The binder covers a surface of methylated-DNA--protein-cysteine methyltransferase formed mainly by the N-terminal segment, the charged face of the following helix, and a neighboring loop. All structures and binding outcomes here are computational predictions, not assay results.

Target sequence: MLQQTFTEKVYRIVARIPEGKVMTYGQVAVLAGSAGAARAVGMCMKNNPDTTIVPCHRVVASNGDLTGYSGGQGVKTKKEKLLSEGVIFDGERVDLDESQWTIE

Starting antibody Fv: VH: EVQLVESGGGLVQPGGSLKLSCAASGFTFSRYFMNWVRQAPGKGLEWVARIASKTYTYDTYYADSVKDRFTISRDDSKNTAYLQMNNLKTEDTAVYYCARFETSGLEGIEYWGQGTLVTVSS VL: QTVVTQEPSLTVSPGGTVTLTCGSSTGSVEDFPISNWVQQKPGQAPRGLIGSDDIRFSGTPARFSGSLLGGKAALTLSGVQPEDEAEYYCLLIGLGTNVFGGGTKLTVL

In silico complex, binder last:
């Protein structure tokens, strides 16, 4: 049986985040099997070869901050994408109570 | 109802050019990614190109077999996607389908047009 | 360059169960974020059946189910009907590319 790498697990998890929802880096790390690996999730997002399939803009900090984004104009582009998808903000932070996705 | 209607196919000589159009209706075109997929006579499906929405800065992706010869584009004001095909080869003979990419938590290609035939022959 | 491999043809009796498989030359289909299944009946345009590995698109009958199994994608038809006679394509999506399998011709006899 072939082992899925951490990066492959992260990409498959993030690919499934619905439009209008977000996950935190820590949430993705837990689902990928490595609680506490949030910084490694960030590196996977930075190295993402296809942001149209793996929507890395839907991954945010644990407090809803838009910490970084390598596409376009960085955090501004990330906020614009999230707003166009219907993600709810409280100021400059995503309102996680309204917009955080919980997988079953 | 989602509708995708391809046009612009026809007979062209090797080395020639052709531009295909895909007219979309029944959905908010600007929110979706669009694909071109082709099928040579008697053969399977081959993905050709994808263009993202405005939010993704209209990013494009191409199959290696068509890279540098084909250009995918879109005009959201006309609800239309395009495929500009240059330096056509006999291997490009196929029915060309446009297809809508589903992005809202369900990733993939659900809706297809009926296709337009491109024949590259001397 | 990734090659996606499917059985060229399979035969099943009406009411039977059949599983179509989809493998990747790079080792595992899970190297791609997403797999789809597409149906094409003779003389017709394709239609999507399964997205995101295991989610039926609207209008896909419940007898179709998608799964990942042993590094391959699988499409299982339970209670096959005569109208399921078609060609079935696996599609692997992401990483800057999309790759179709060669297709499986399903014959219902």
């Amino acid at each position: 049986m072939l082992q899925q790498t951490f990066t492959e697990k992260v990409y498959r998890i993030v690919a499934r985040i619905p439009e209008g929802k977000v996950m935190t880096y820590g949430q993705v790390a837990v689902l990928a099997g490595s609680a506490g690996a949030a910084r490694a999730v960030g590196m996977c997002m930075k190295n993402n070869p296809d942001t149209t399939i793996v929507p890395c803009h839907r991954v945010v900090a644990s407090n809803g901050d838009l910490t970084g984004y390598s596409g376009g104009q960085g955090v501004k582009t990330k906020k614009e994408k999230l707003l166009s998808e219907g993600v709810i903000f409280d100021g400059e932070r995503v309102d996680l109570d309204e917009s955080q996705w919980t997988i079953e | 109802e989602v509708q995708l209607v391809e046009s612009g196919g026809g007979l062209v000589q090797p080395g020639g050019s052709l531009k295909l159009s895909c007219a979309a209706s029944g959905f908010t075109f600007s929110r979706y990614f669009m694909n071109w997929v082709r099928q040579a006579p008697g053969k399977g499906l081959e993905w050709v190109a994808r263009i993202a929405s405005k939010t993704y800065t209209y990013d494009t992706y191409y199959a290696d077999s068509v890279k540098d010869r084909f250009t995918i584009s879109r005009d959201d004001s006309k609800n239309t996607a395009y495929l500009q095909m240059n330096n056509l080869k006999t291997e490009d003979t196929a029915v060309y389908y446009c297809a809508r990419f589903e992005t809202s938590g369900l990733e993939g290609i659900e809706y297809w047009g009926q296709g337009t035939l491109v024949t590259v022959s001397s | 360059q990734t090659v996606v491999t499917q059985e060229p043809s399979l035969t099943v009796s009406p009411g039977g169960t059949v599983t179509l498989t989809c493998g990747s030359s790079t080792g595992s289909v899970e190297d791609f974020p997403i797999s789809n299944w597409v149906q094409q009946k003779p003389g017709q345009a394709p239609r999507g059946l399964i997205g995101s590995d295991d989610i039926r698109f609207s209008g896909t009958p419940a007898r179709f189910s998608g799964s990942l199994l042993g590094g391959k994608a699988a499409l299982t038809l339970s209670g096959v009907q005569p109208e399921d006679e078609a060609e079935y394509y696996c599609l692997l999506i992401g990483l800057g590319t999309n790759v179709f399998g060669g297709g499986t011709k399903l014959t219902v006899l």

Numbering is sequential along each chain, and binder residues are labeled heavy-chain or light-chain. The target helix presents E8, Y11, R12, A15 and R16 to the light chain, while both chains meet the target loop around D50, T52 and I53. Each round modifies the reference, the best design so far, which is initially the starting Fv.

## Round 1

Heavy-chain Y56R + light-chain S28D replaces a CDR-H2 tyrosine lying against target T51, T52 and H57, and a CDR-L1 serine with no consistent partner. The pair is predicted to reduce affinity relative to the reference and is dropped. The variant cannot be placed reliably on the target, so loss of aromatic packing is only a possible cause.

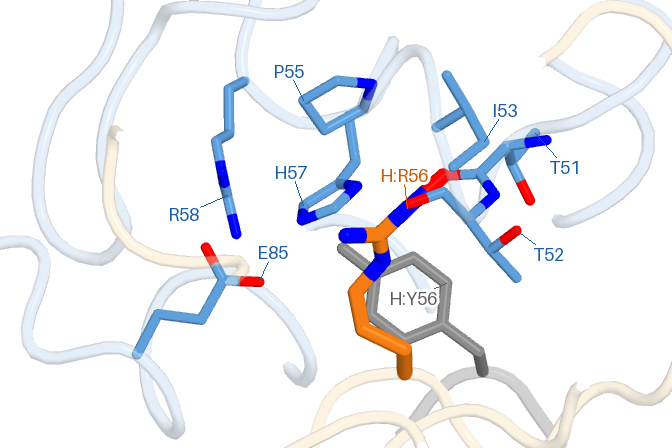
Heavy-chain Y56R is shown near target T51, T52 and H57, with the old side chain gray, the new one orange and target residues blue. Throughout, dashed lines are the polar contacts of just the one model drawn; the description keeps to bonds found in a majority of the models.

## Round 2

Light-chain P33L+G96Q alters two residues whose backbones hydrogen-bond to the target: the CDR-L1 proline to R12 and the CDR-L3 glycine to D50. The proline also rests against target I53 and V54. The combination is computed to be unfavorable for binding and is set aside. No dependable binding geometry emerges, but replacing proline and glycine could reshape either loop.

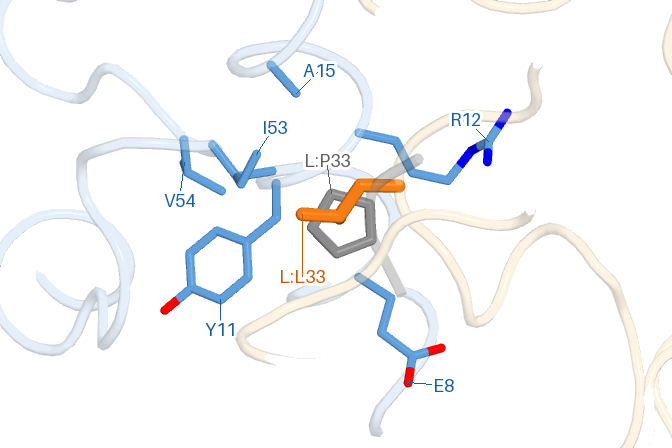
Light-chain P33L is shown with target R12, I53 and V54.

## Round 3

Heavy-chain S104N + light-chain D31K changes a CDR-H3 serine that grazes target E19 and a CDR-L1 aspartate close to the like charge of target E8. Predicted affinity moves sharply upward, and both substitutions enter the reference.

The lysine lies against target E8, while the asparagine only brushes target P18 and E19. Heavy-chain Y56 gains a hydrogen bond to target R58, and light-chain I34 loses its packing against target I53. Relief of charge repulsion is a plausible explanation, although neither substitution is tested alone.

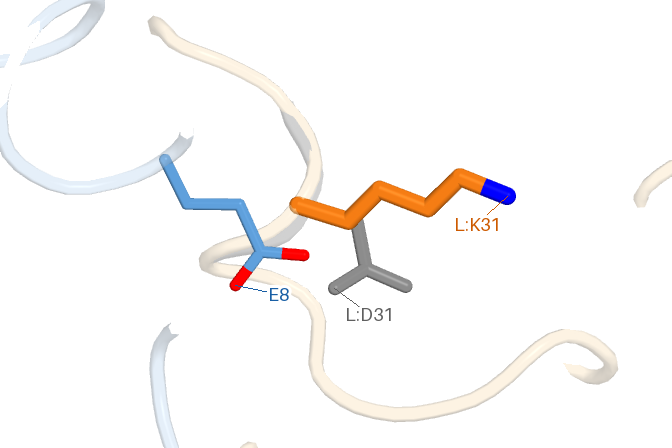
Light-chain D31K is shown beside target E8.

## Round 4

Light-chain K31L+I34V replaces the lysine on target E8 and a CDR-L1 isoleucine in marginal contact with target R12, A15, R16 and I53. It hurts predicted binding severely, and the reference stands.

The leucine still meets target E8, the valine only skims target R12 and A15, and heavy-chain R31 gains a salt bridge to target E19. The cost may come from removing a positive charge beside the glutamate, shortening an already loosely fitting side chain, or both.

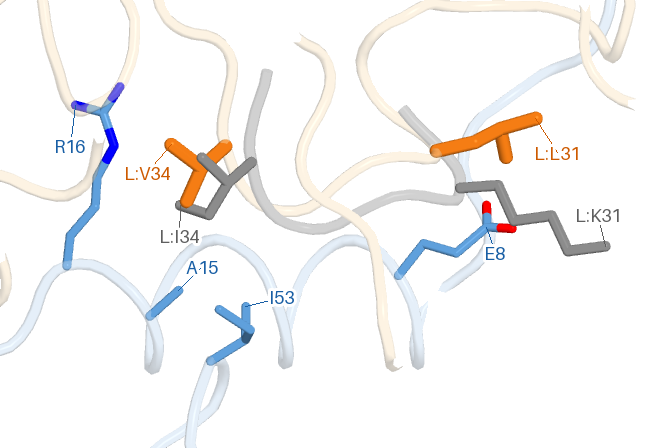
Light-chain K31L+I34V is shown with target E8, A15, R16 and I53.

## Round 5

Light-chain G96A adds a methyl group to the glycine whose backbone bonds to target D50. The binder is expected to hold the target far more loosely than the reference does, so glycine stays. The new contacts are uncertain. This turn may need the small size or backbone freedom of glycine, which would also fit the glutamine variant of round 2.

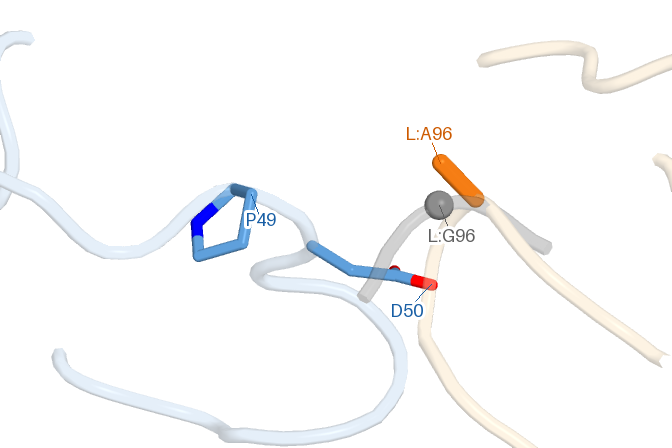
Light-chain G96A is overlaid on the reference pose near target P49 and D50.

## Round 6

Heavy-chain F33H + light-chain I55N changes a CDR-H1 ring resting on target T52 and a CDR-L2 residue with no persistent contact. The pair likely leaves modeled complex formation about the same and is not adopted. Histidine keeps the contact with target T52, suggesting that either ring can serve, and light-chain I34 regains packing against target I53.

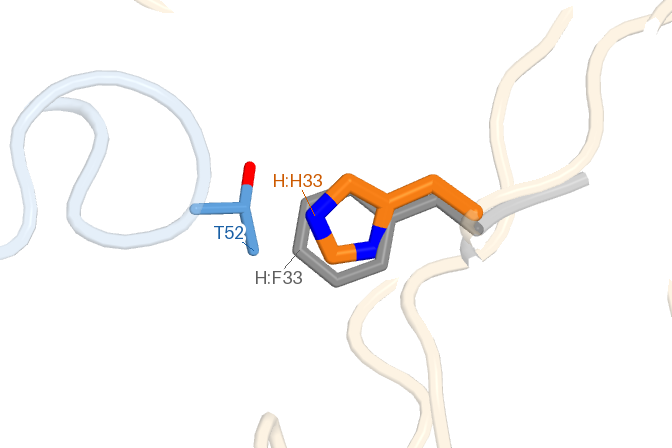
Heavy-chain F33H is shown beside target T52.

## Round 7

Heavy-chain Y56W + light-chain G27I replaces the tyrosine that contacts target T51, T52 and H57 and bonds to R58, along with a CDR-L1 glycine grazing target L2. The pair is predicted to lower affinity and is discarded.

Tryptophan retains target T52 and H57 but trades the R58 bond for one to the T51 backbone, while the isoleucine remains peripheral. Salt bridges appear from heavy-chain R31 to target E19 and from light-chain D54 to target R16, and light-chain E30 loses packing against target R12. These mixed changes do not clearly explain the result.

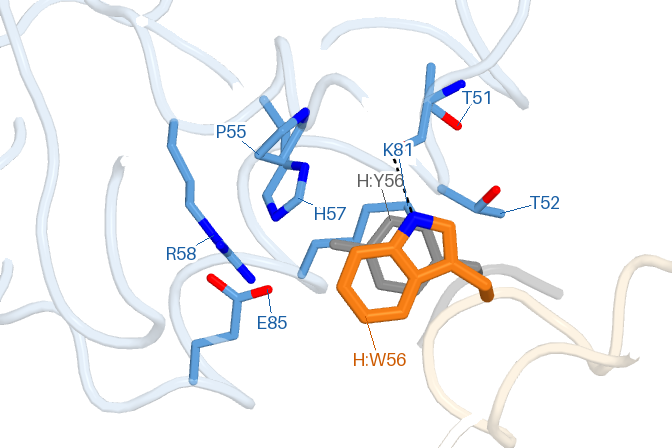
Heavy-chain Y56W is shown with target T51, T52, H57 and R58.

## Round 8

Light-chain I34Y enlarges the residue that only just reaches target R12, A15, R16 and I53. It is computed to be favorable for binding and joins the reference.

Tyrosine packs against target A15, R16 and I53 and hydrogen-bonds to the A15 backbone, although heavy-chain T55 loses its packing with target K81. The ring probably fills space between the target helix and loop, with its hydroxyl providing a polar anchor.

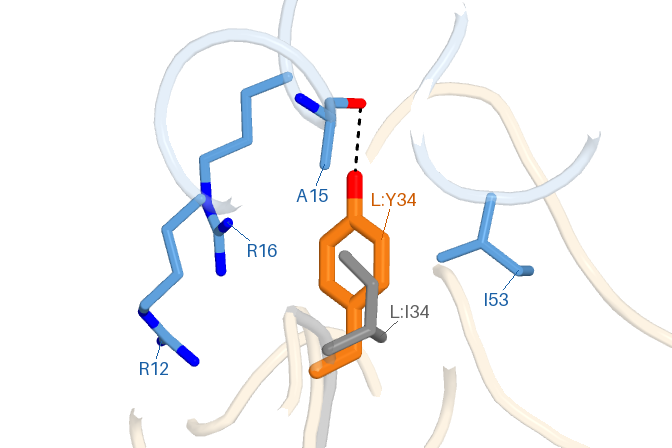
Light-chain I34Y is shown among target R12, A15, R16 and I53.

## Round 9

Heavy-chain R50Y replaces a CDR-H2 arginine that forms a salt bridge with target D50 and leans on I53. Predicted affinity moves downward, and arginine is retained. Tyrosine hydrogen-bonds to target D50 and T52, but the salt bridge disappears, as does the bond from light-chain G96 to target D50. Neutral hydrogen bonds appear to be an inadequate replacement for the charge pair.

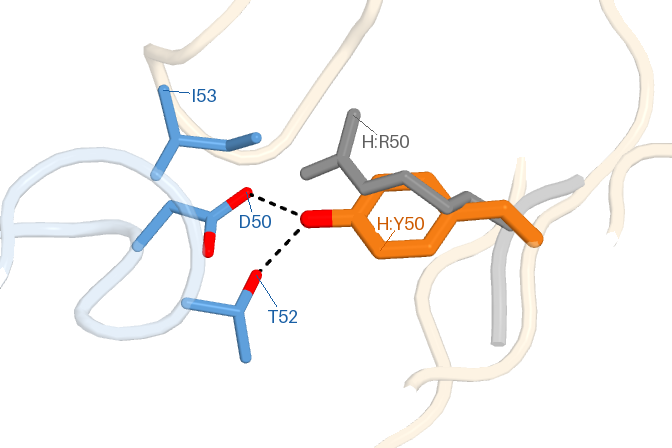
Heavy-chain R50Y is shown with target D50, T52 and I53.

## Round 10

Light-chain F32Q+G94L alters a CDR-L1 residue bonded through its backbone to target R12 and a CDR-L3 glycine lightly touching target D50 and I53. It greatly harms predicted binding and is not kept.

Both positions preserve their contacts, while light-chain E30 loses packing against target Q4 and heavy-chain T55 regains target K81. These shifts hardly explain so large an effect, which could instead reflect strain in the binder's loops.

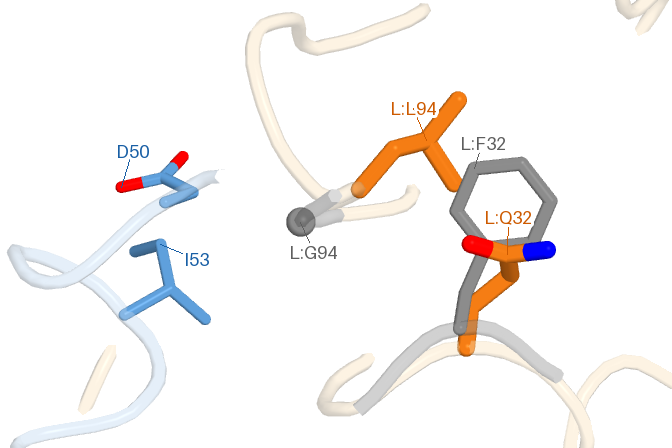
Light-chain F32Q+G94L is shown with target D50 and I53.

## Round 11

Heavy-chain R50H again changes the arginine that engages target D50 and I53. The binder is expected to grip the target more loosely, and the reference is unchanged. Histidine makes only a hydrogen bond to target T52. Being shorter and mostly uncharged, it probably falls short for the same reason as tyrosine, the missing salt bridge.

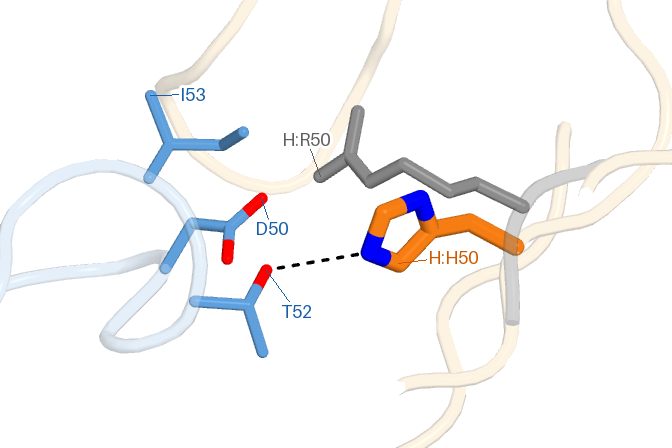
Heavy-chain R50H is shown near target D50, T52 and I53.

## Round 12

Heavy-chain R50T+Y56L replaces both the arginine on target D50 and I53 and the tyrosine on target T51, T52, H57 and R58. The pair is predicted to strongly disfavor complex formation and is dropped. Its placement on the target is unresolved. Losing both a charge pair and an aromatic surface is a plausible cause, but their shares cannot be separated.

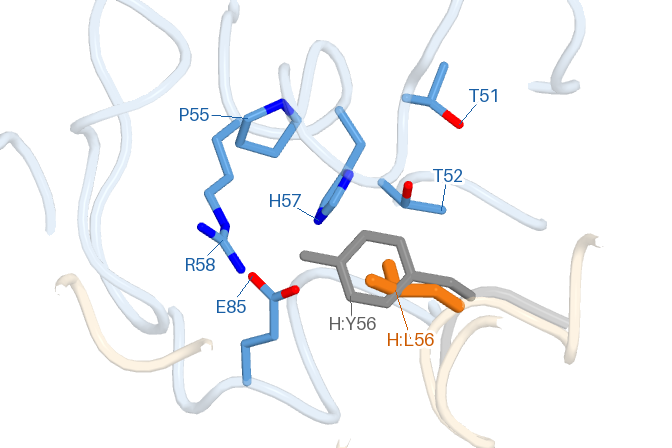
Heavy-chain Y56L is overlaid on the reference pose near target T51, T52, H57 and R58.

## Round 13

Light-chain Y34E replaces the tyrosine that bonds to the target A15 backbone and lies across A15, R16 and I53. It is predicted to reduce affinity substantially, so tyrosine remains. No reliable complex is obtained. Despite the nearby target arginines, the site seems to reward aromatic bulk over negative charge, consistent with the sparse contacts of isoleucine and valine.

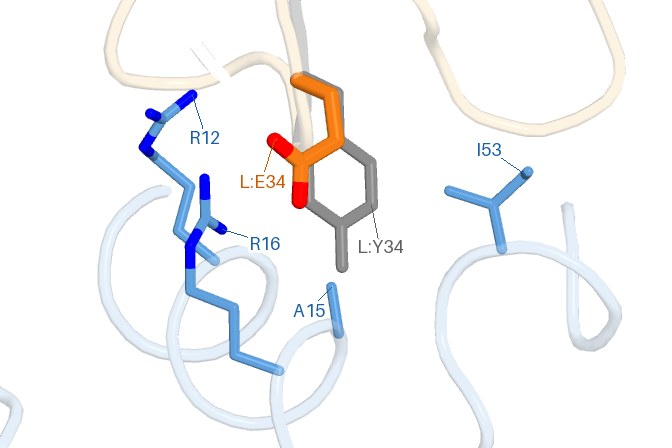
Light-chain Y34E is overlaid on the reference pose among target R12, A15, R16 and I53.

## Round 14

Light-chain L95K changes a CDR-L3 leucine seated against target Y11 and P49. It is computed to be unfavorable for binding and is not carried forward. The lysine only brushes target P49 and D50. Lost hydrophobic packing probably outweighs the salt bridge that appears between light-chain K31 and target E8.

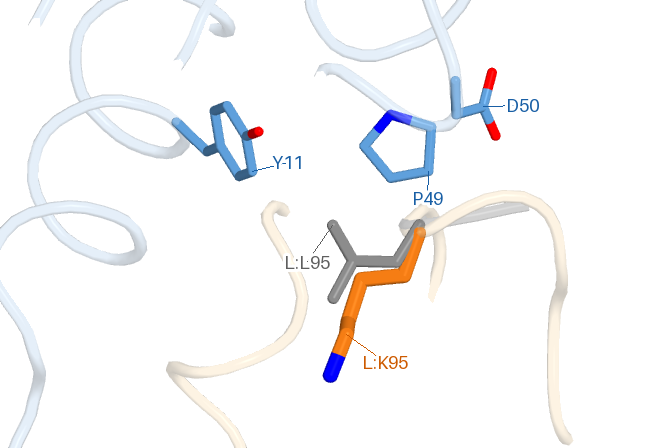
Light-chain L95K is shown with target Y11, P49 and D50.

## Round 15

Heavy-chain D59R + light-chain N98F replaces a CDR-H2 aspartate skimming target T51 and T52 and a CDR-L3 asparagine with no stable contact. Predicted affinity rises steeply, and both substitutions enter the reference.

Phenylalanine now packs against target I53, a contact that heavy-chain R50 gives up, while the new arginine only grazes target P49 and T52. Light-chain S28 and K31 gain hydrogen bonds to the backbones of target L2 and Q3, respectively. Better burial of target I53 and a more positive charge near target D50 may both contribute.

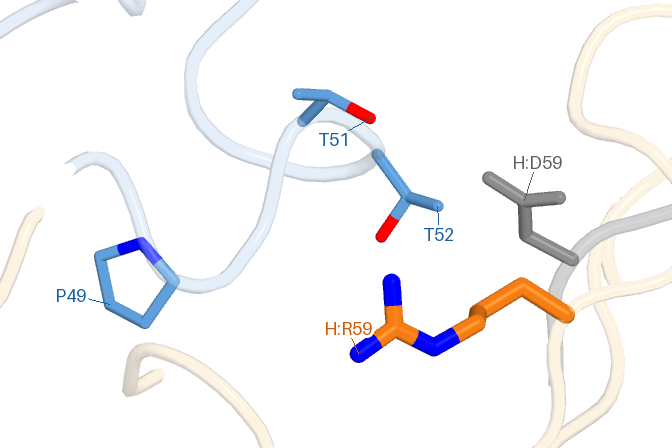
Heavy-chain D59R is shown near target P49, T51 and T52.

## What the predictions favor

The best design carries heavy-chain D59R+S104N and light-chain D31K+I34Y+N98F. Its interface is modeled with confidence, and its predicted binding is far stronger than that of the starting Fv.

Best design: VH: EVQLVESGGGLVQPGGSLKLSCAASGFTFSRYFMNWVRQAPGKGLEWVARIASKTYTYRTYYADSVKDRFTISRDDSKNTAYLQMNNLKTEDTAVYYCARFETNGLEGIEYWGQGTLVTVSS VL: QTVVTQEPSLTVSPGGTVTLTCGSSTGSVEKFPYSNWVQQKPGQAPRGLIGSDDIRFSGTPARFSGSLLGGKAALTLSGVQPEDEAEYYCLLIGLGTFVFGGGTKLTVL

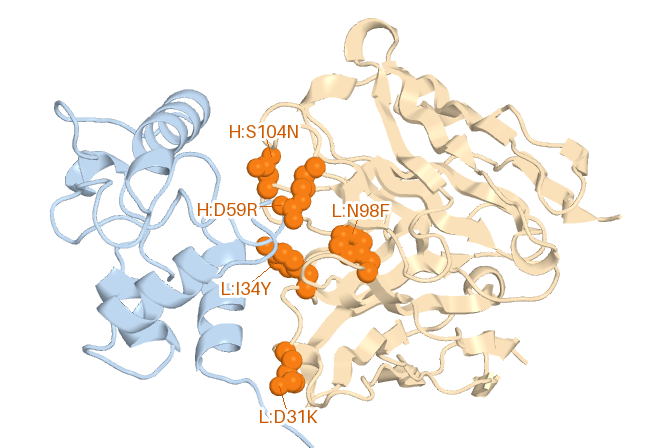
The whole final complex is shown with the target pale blue, the binder pale orange and side chains that differ from the start as orange spheres.

Along the target helix, the predictions favor tyrosine at light-chain 34, spanning target A15, R16 and the loop residue I53. Paired substitutions also point to lysine at light-chain 31, opposite target E8. Light-chain D53, which is never varied, complements target R12 and R16.

At the target loop, they favor arginine at heavy-chain 50 for target D50, glycine at light-chain 96, and a hydrophobic side chain at light-chain 95 for target Y11 and P49. Tyrosine at heavy-chain 56, arginine at heavy-chain 59 and phenylalanine at light-chain 98 are supported only in combinations, while heavy-chain 33 appears to accept phenylalanine or histidine.

The predictions argue against acidic residues at light-chain 31 or 34, lysine at light-chain 95, and loss of the salt bridge to target D50. They also disfavor enlarging light-chain G96 and, less certainly, disturbing light-chain F32, P33 or G94.